Interviewer: The target is a DUF4258 domain-containing protein from Bacillota: MWLENGTDTAGLNHIITEHADDFLNKGITQEQIPDYVMNALENGKIVGYQGRGTGRPIYEFTYNGEIHKVAITVGNNGFIVGANPK

The starting binder is a nanobody, numbered sequentially along its chain: DVQLVESGGGLVQAGGSLRVSCAASGRTSIIKIVGWFRQAPGKEREFVAAITWRNGLTYYADSVKGRFTISRDSAKNTVYLQMNSLKPEDTAVYYCAANERISWPIGQTESKYKYWGQGTQVTVSS

Co-folded model of the target and the binder:
Amino acid sequence: MWLENGTDTAGLNHIITEHADDFLNKGITQEQIPDYVMNALENGKIVGYQGRGTGRPIYEFTYNGEIHKVAITVGNNGFIVGANPK
Amino acid sequence: DVQLVESGGGLVQAGGSLRVSCAASGRTSIIKIVGWFRQAPGKEREFVAAITWRNGLTYYADSVKGRFTISRDSAKNTVYLQMNSLKPEDTAVYYCAANERISWPIGQTESKYKYWGQGTQVTVSS
């Protein structure tokens, strides 16, 4: 369940379009992606960065009893730019 | 239950700097996000800045970007707002707020904050 107000539909659709198979290969279904990303932002620690420059932060967190990593960029306006599982 | 206490407000001349603090106590383990809001006389309260509690992501209102910096000291359960290059229009009561969940866009929606401090006055004279 995504939060009542403040849903980021555009960011979620972008993640699904670009990476749904990548998430599935890590055991995360398309329907789980909103909760997975929010869990990372609420509870994760930044353990690295991917890409050039400062890079996309990589969050380490526990999800369903297992350690997970996901790279997430949130734009300056507070909405998701993109995310990919690690 | 979470209690928030702001401090550090005062009178400062335009162009000056001031740091306000927000000390959290009680059930601080439930906090996921802390924000600063401000209210000038006769105006609605407006978003200033927010920081995610666990991992320190920061977000700013356009009117303060480049001048204000939000930060946290997790060992002290304290969030700071460093205000540089202050202008008379920054005069307001500054409120600290916290919530148990993050919402989109991150940190900016006043109605999503459950816990509030009493505010600290910042006055910028010309």

Where do they meet?

Designer: The binder's CDR3 lays Trp104 among target residues including Met38, Leu41, Val74, Phe79 and Ile80, while Ile106 makes a backbone hydrogen bond with target Gly78. Binder Lys32, Arg101 and Ile102 meet the target helix at Glu42, and CDR2 reaches target Asn43, Ile46 and Tyr59. All structures and binding changes here are computed by a model, not measured.

Interviewer: Would Pro105Leu with Ile106Lys change binding?

Designer: Yes, it is predicted to be much weaker. The pose shifts, Leu105 leaves target Gly78 and Phe79, and Lys106 keeps neither the packing nor the backbone bond. A charged side chain may not suit the spot beside target Val74.

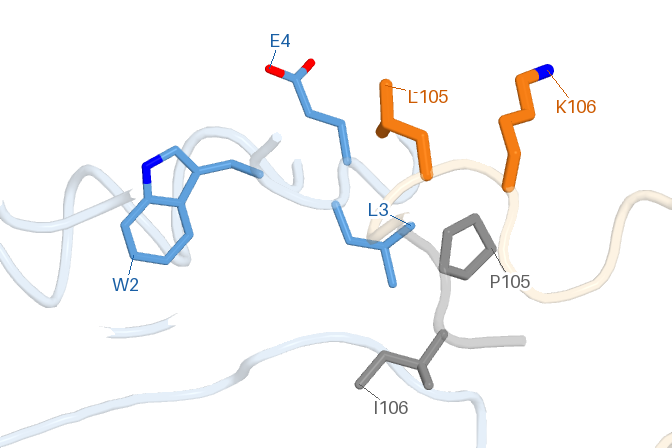
Pro105Leu and Ile106Lys near target Trp2, Leu3 and Glu4, with the old binder laid onto the new pose, old side chains gray, new ones orange and target residues blue. Here and below, any dashes link polar atoms that lie close in one sampled model; the text counts only contacts that most of the models share.

Interviewer: How do Lys32Val and Pro105Asp alter the interaction?

Designer: The predicted interaction is diminished. Valine cannot make lysine's hydrogen bond to target Asn43, and Asp105 keeps target Phe79 but loses Gly78 as the pose shifts.

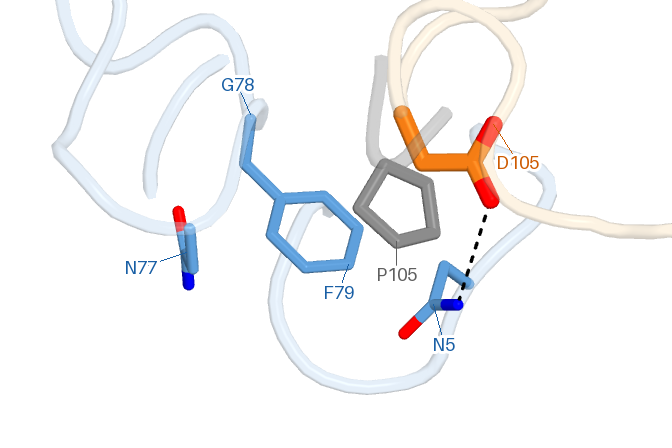
Pro105Asp beside target Asn77, Gly78 and Phe79.

Interviewer: Is Ser103Ala with Ile106Leu likely to strengthen binding?

Designer: No, it is predicted to be neutral, so the baseline stays. Ser103 only grazed target Gly6, and leucine reproduces isoleucine's packing on target Val74 and backbone bond with Gly78.

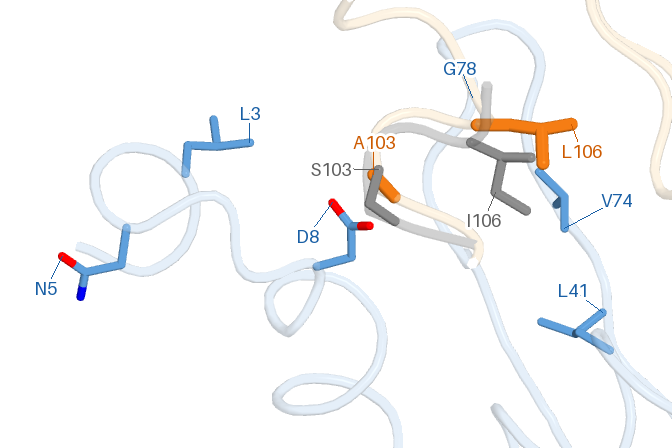
Ser103Ala and Ile106Leu with target Asn5, Val74 and Gly78.

Interviewer: True or false: the Lys32Leu, Ser103His variant binds less tightly than the baseline.

Designer: True, as modelled. His103 merely brushes target Gly6, as serine did. Leu32 still lies against target Glu42 but loses the Asn43 hydrogen bond, again suggesting that lysine's polar tip matters.

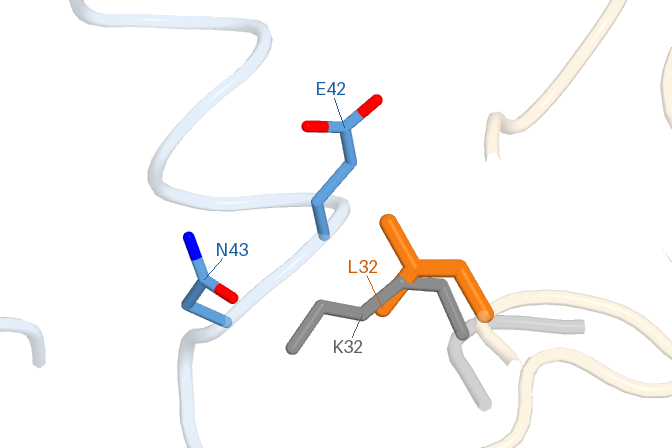
Lys32Leu beside target Glu42 and Asn43.

Interviewer: Suppose I'm considering ordering Ser103Ile with Ile106Gln. Better or worse?

Designer: Much worse, in the prediction. Neither new residue holds a contact, so the packing on target Val74 and the Gly78 backbone bond disappear. Position 106 seems to prefer a nonpolar side chain.

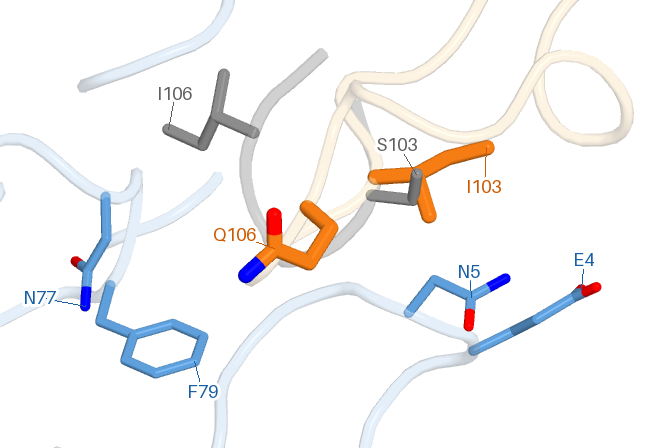
Ser103Ile and Ile106Gln near target Asn5, Asn77 and Phe79, with the old binder laid onto the new pose.

Interviewer: Would Tyr59Thr with Pro105Met gain or lose affinity?

Designer: Likely neither; predicted affinity holds. The shorter Thr59 loses target Val74, which binder Leu57 picks up, and Met105 keeps target Phe79. New contacts with target Asn76 may offset Trp104 losing its bond to target Gly6. The baseline is unchanged.

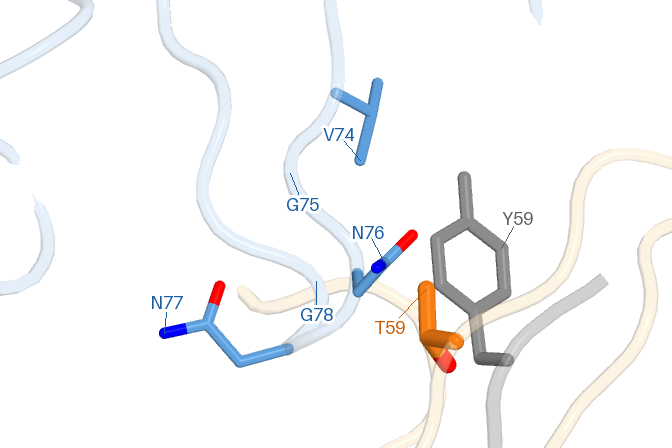
Tyr59Thr beside target Val74, Asn76 and Gly78.

Interviewer: Would Ile102Gly with Trp104Leu bind any differently?

Designer: Yes, far more weakly by prediction, with no reliable pose. Both swaps shrink side chains that covered target Met38 and Leu41, probably removing much of the hydrophobic core.

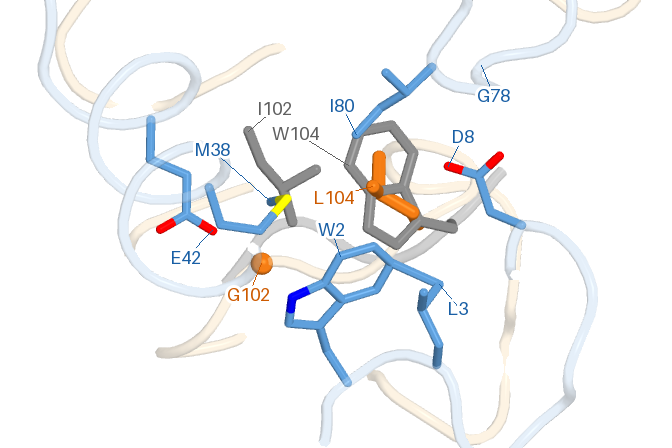
Ile102Gly and Trp104Leu with target Met38, Glu42 and Ile80.

Interviewer: What do Trp104Phe and Pro105Ile do to the interaction?

Designer: They greatly diminish it in the model. Phe104 keeps target Asp8 and Ile80 but leaves Met38 and Leu41 for Gly11 and Leu12, while Ile105 loses target Gly78. Either swap could be responsible.

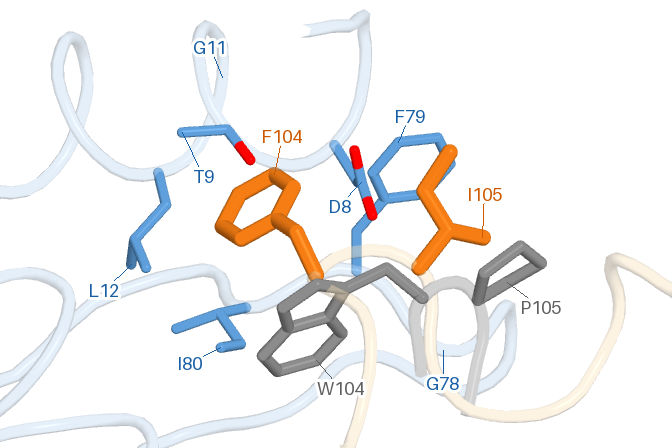
Trp104Phe and Pro105Ile with target Asp8, Leu12, Phe79 and Ile80.

Interviewer: Should Leu57Tyr with Arg101Lys strengthen binding?

Designer: No, predicted binding drops sharply. Leu57 rested on target Tyr59, and Arg101 formed a salt bridge with target Glu42. Added bulk or altered charge geometry could hurt, but the pose is too uncertain to tell.

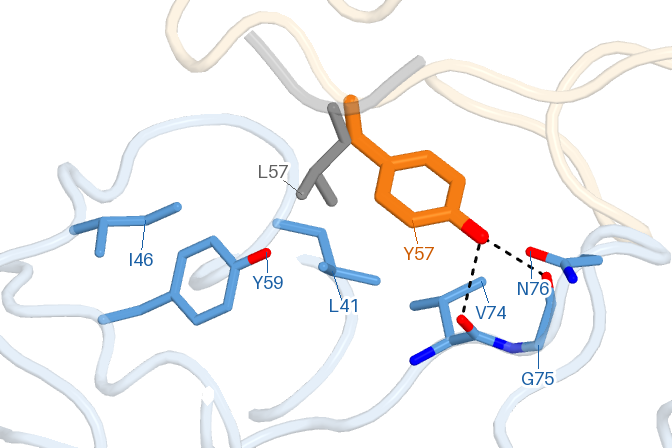
Leu57Tyr near target Ile46, Tyr59 and Val74.

Interviewer: True or false: Ile102Met with Pro105Tyr loosens binding.

Designer: True, and greatly, according to the model, which settles on no pose. Compact residues against the target's helix and Phe79 give way to longer ones that may not fit.

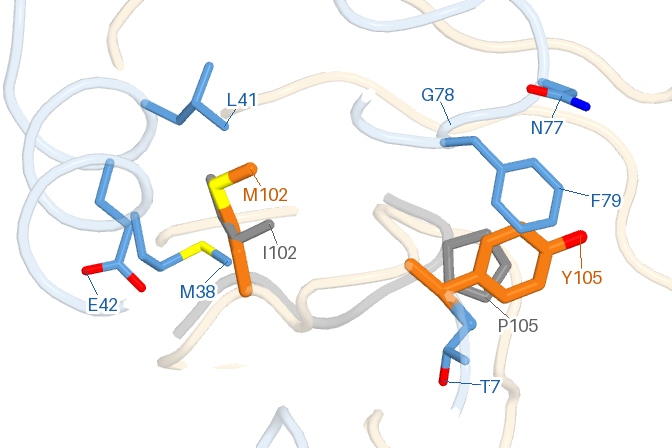
Ile102Met and Pro105Tyr with target Leu41, Glu42 and Phe79.

Interviewer: Is Ile102Thr with Ser103Lys better or worse than the baseline?

Designer: Predicted binding is far worse, without a trustworthy pose. Threonine keeps isoleucine's branching but brings a hydroxyl to a spot by target Met38 and Leu41. Lysine's bulk and charge may also contribute.

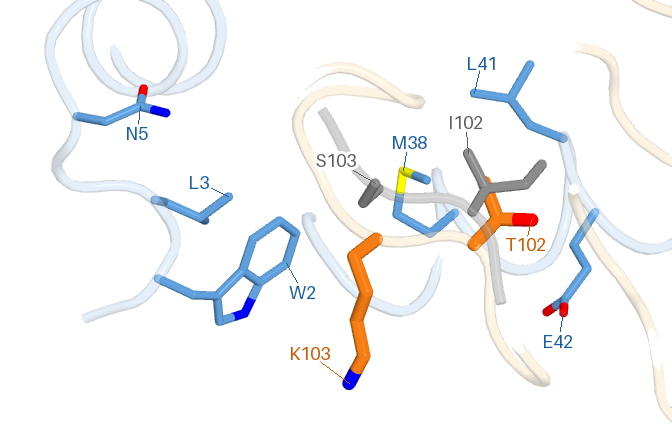
Ile102Thr and Ser103Lys with target Met38, Leu41 and Glu42.

Interviewer: Assess the affinity of Tyr59Glu with Ile102Val.

Designer: A large loss is expected. Glu59 hydrogen-bonds to the backbone of target Gly78 but gives up Val74, and the shorter Val102 no longer reaches target Leu41. The new bond apparently cannot repay the lost packing.

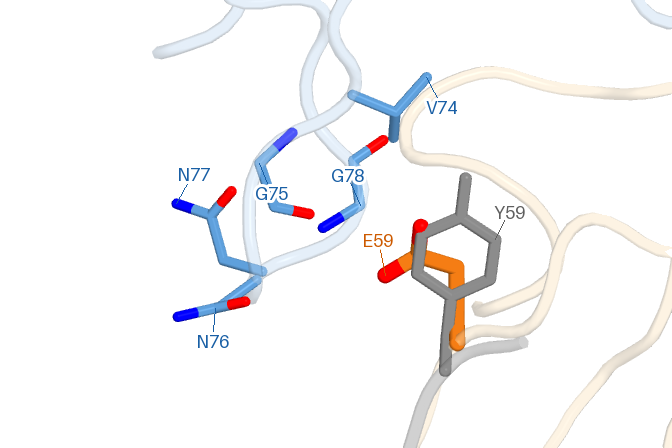
Tyr59Glu beside target Val74, Asn77 and Gly78.

Interviewer: Would Arg54His with Thr109Pro make a difference?

Designer: Yes, binding is predicted to be stronger, and this becomes the baseline. His54 stays against target Asn43 without arginine's hydrogen bond, while binder Leu57 and Tyr59 gain contacts with target Val74. Pro109 has no lasting contact but might stiffen CDR3. Neither swap can be credited alone.

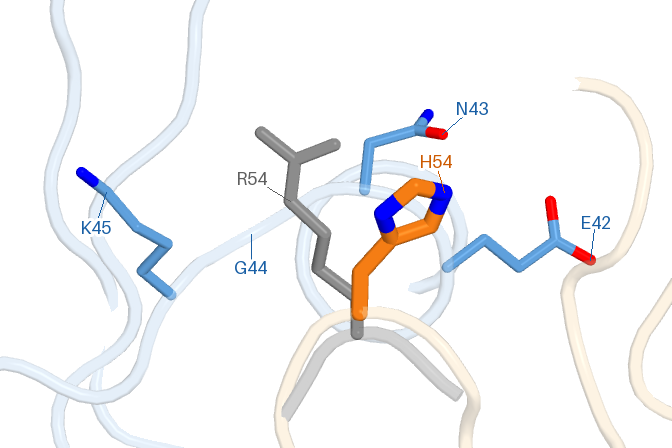
Arg54His beside target Glu42, Asn43 and Gly44.

Interviewer: How do His54Tyr and Ile102His affect the interaction?

Designer: The modelled interaction is greatly diminished, and no dependable pose emerges. Tyrosine adds bulk by target Asn43, and histidine's polar ring probably suits target Leu41 poorly.

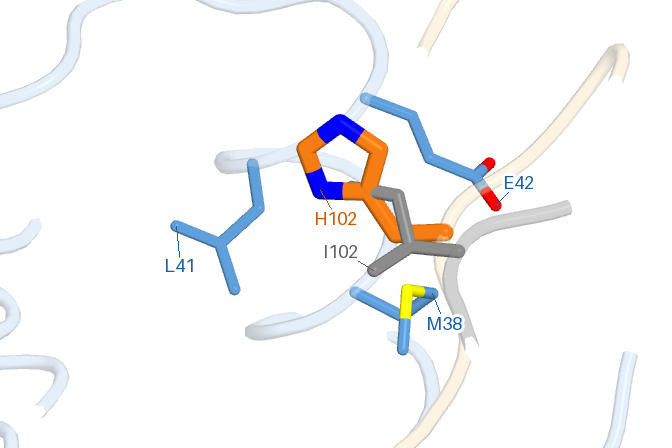
Ile102His near target Met38, Leu41 and Glu42.

Interviewer: Is Leu57Ile with Ser103Glu likely to tighten binding?

Designer: No, the prediction is weaker. Ile57 keeps target Val74 and adds target Tyr59, but the binder's own Tyr59 loses Val74. Glu103 hardly reaches the target, and its charge may be unwelcome at an already acidic site.

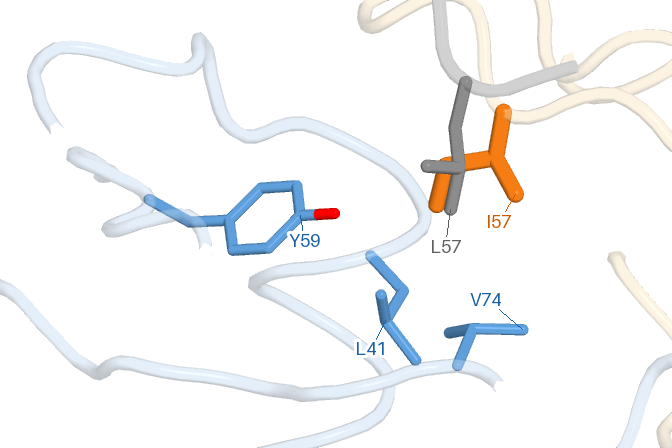
Leu57Ile beside target Leu41, Tyr59 and Val74.

Interviewer: True or false: the Trp104Tyr, Pro105Arg variant binds less tightly.

Designer: True, by a wide predicted margin. Tyr104 keeps target Met38 but abandons the rest of the pocket for Trp2 and Pro34, and Arg105 retains only target Phe79. The hydroxyl may be hard to bury, or the loop may miss its proline.

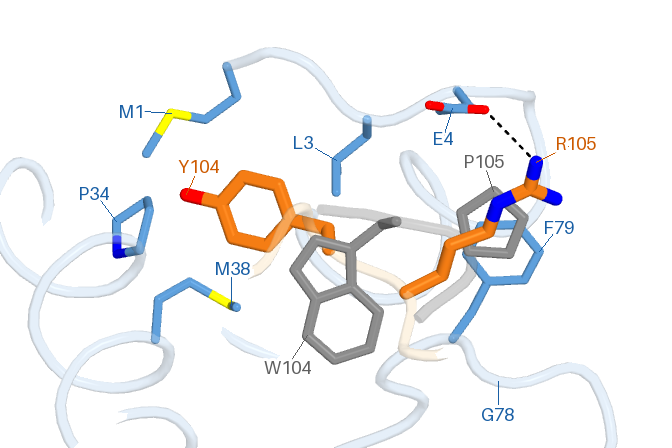
Trp104Tyr and Pro105Arg with target Pro34, Met38 and Phe79, the old binder laid onto the new pose.

Interviewer: If I order Trp104Phe with Ile106Leu, do I get better or worse binding?

Designer: Better, as predicted, and both swaps are carried forward. Phe104 touches less than tryptophan did but sits among target Met38, Leu41, Val74 and Ile80, and Leu106 keeps the backbone bond with target Gly78. Phenylalanine fared badly alongside Pro105Ile, so it may depend on the proline, though the other swaps differ too.

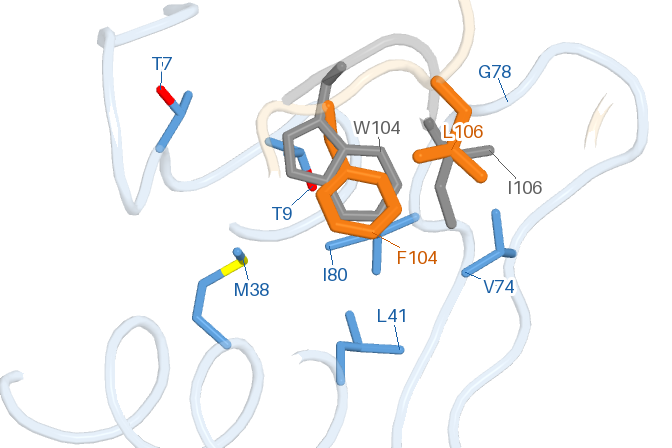
Trp104Phe and Ile106Leu with target Met38, Leu41, Val74 and Ile80.

Interviewer: Would Gly56Asp with Gln108Lys gain or lose affinity?

Designer: It is predicted to gain, giving a new baseline. Neither position touches the target steadily, so direct contacts don't explain it. Elsewhere, binder Tyr59 bonds to the backbone of target Asn77, Ile102 regains target Leu41, and Phe104 trades target Leu41 and Val74 for Phe79.

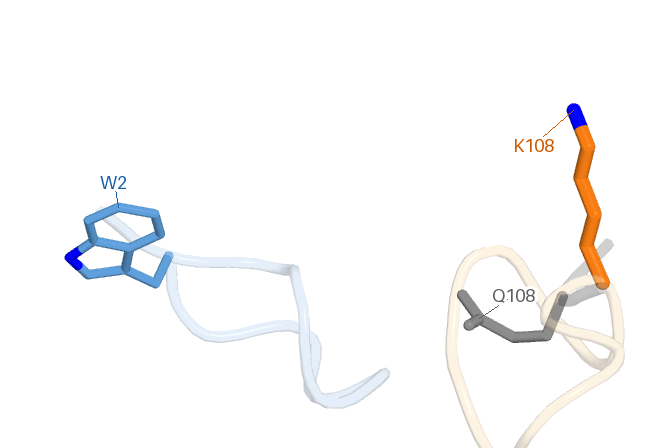
Gln108Lys with target Trp2.

Interviewer: Would Asn55Ser with Pro105Ile change binding?

Designer: Yes, it is modelled as much weaker. Ser55 still bonds to target Leu41 and Gly44 but loses Ile46. The pose shifts, Ile105 loses target Gly78, and Phe104 lacks a backbone bond to target Gly6. Proline may be what keeps this loop in shape.

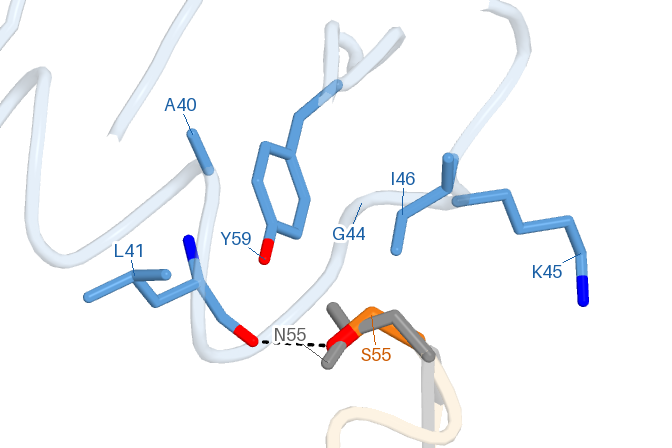
Asn55Ser beside target Leu41, Gly44, Ile46 and Tyr59.

Interviewer: Which design comes out best?

Designer: The one carrying Arg54His, Gly56Asp, Trp104Phe, Ile106Leu, Gln108Lys and Thr109Pro. It is predicted to bind far better than the start, with a confidently modelled interface.

Its sequence is: DVQLVESGGGLVQAGGSLRVSCAASGRTSIIKIVGWFRQAPGKEREFVAAITWHNDLTYYADSVKGRFTISRDSAKNTVYLQMNSLKPEDTAVYYCAANERISFPLGKPESKYKYWGQGTQVTVSS

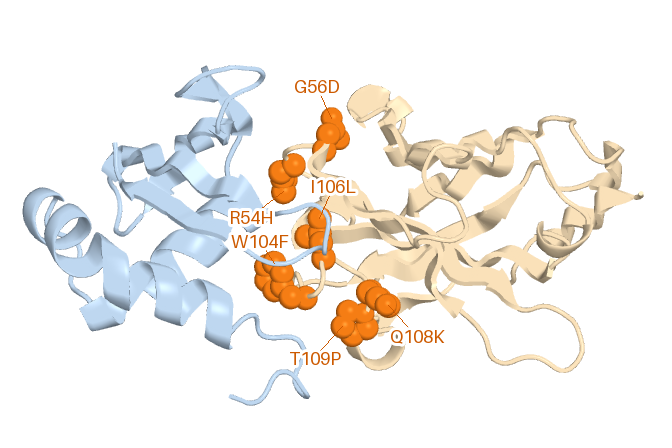
The final complex, with the target pale blue, the binder pale orange and side chains that differ from the start as orange spheres.

Interviewer: What does this target want from a binder?

Designer: The predictions favor a nonpolar CDR3 core: isoleucine at 102 against target Leu41 and Glu42, phenylalanine or tryptophan at 104 by target Met38 and Ile80, proline at 105 on target Phe79, and leucine or isoleucine at 106, with its backbone bonded to target Gly78.

Around that core, they favor polar partners for the target helix: Lys32 for target Asn43, Arg101 for target Glu42, and Asn55 for the backbone of target Leu41 and Gly44. Binder His54, Leu57 and Tyr59 complete the edge.

They argue against replacing Ile102, polar side chains at 106, nonpolar ones at 32, and large ones at 103. Replacing Pro105 is risky, as only the methionine variant holds level. Every swap comes paired with another, so these single-position preferences remain inferences.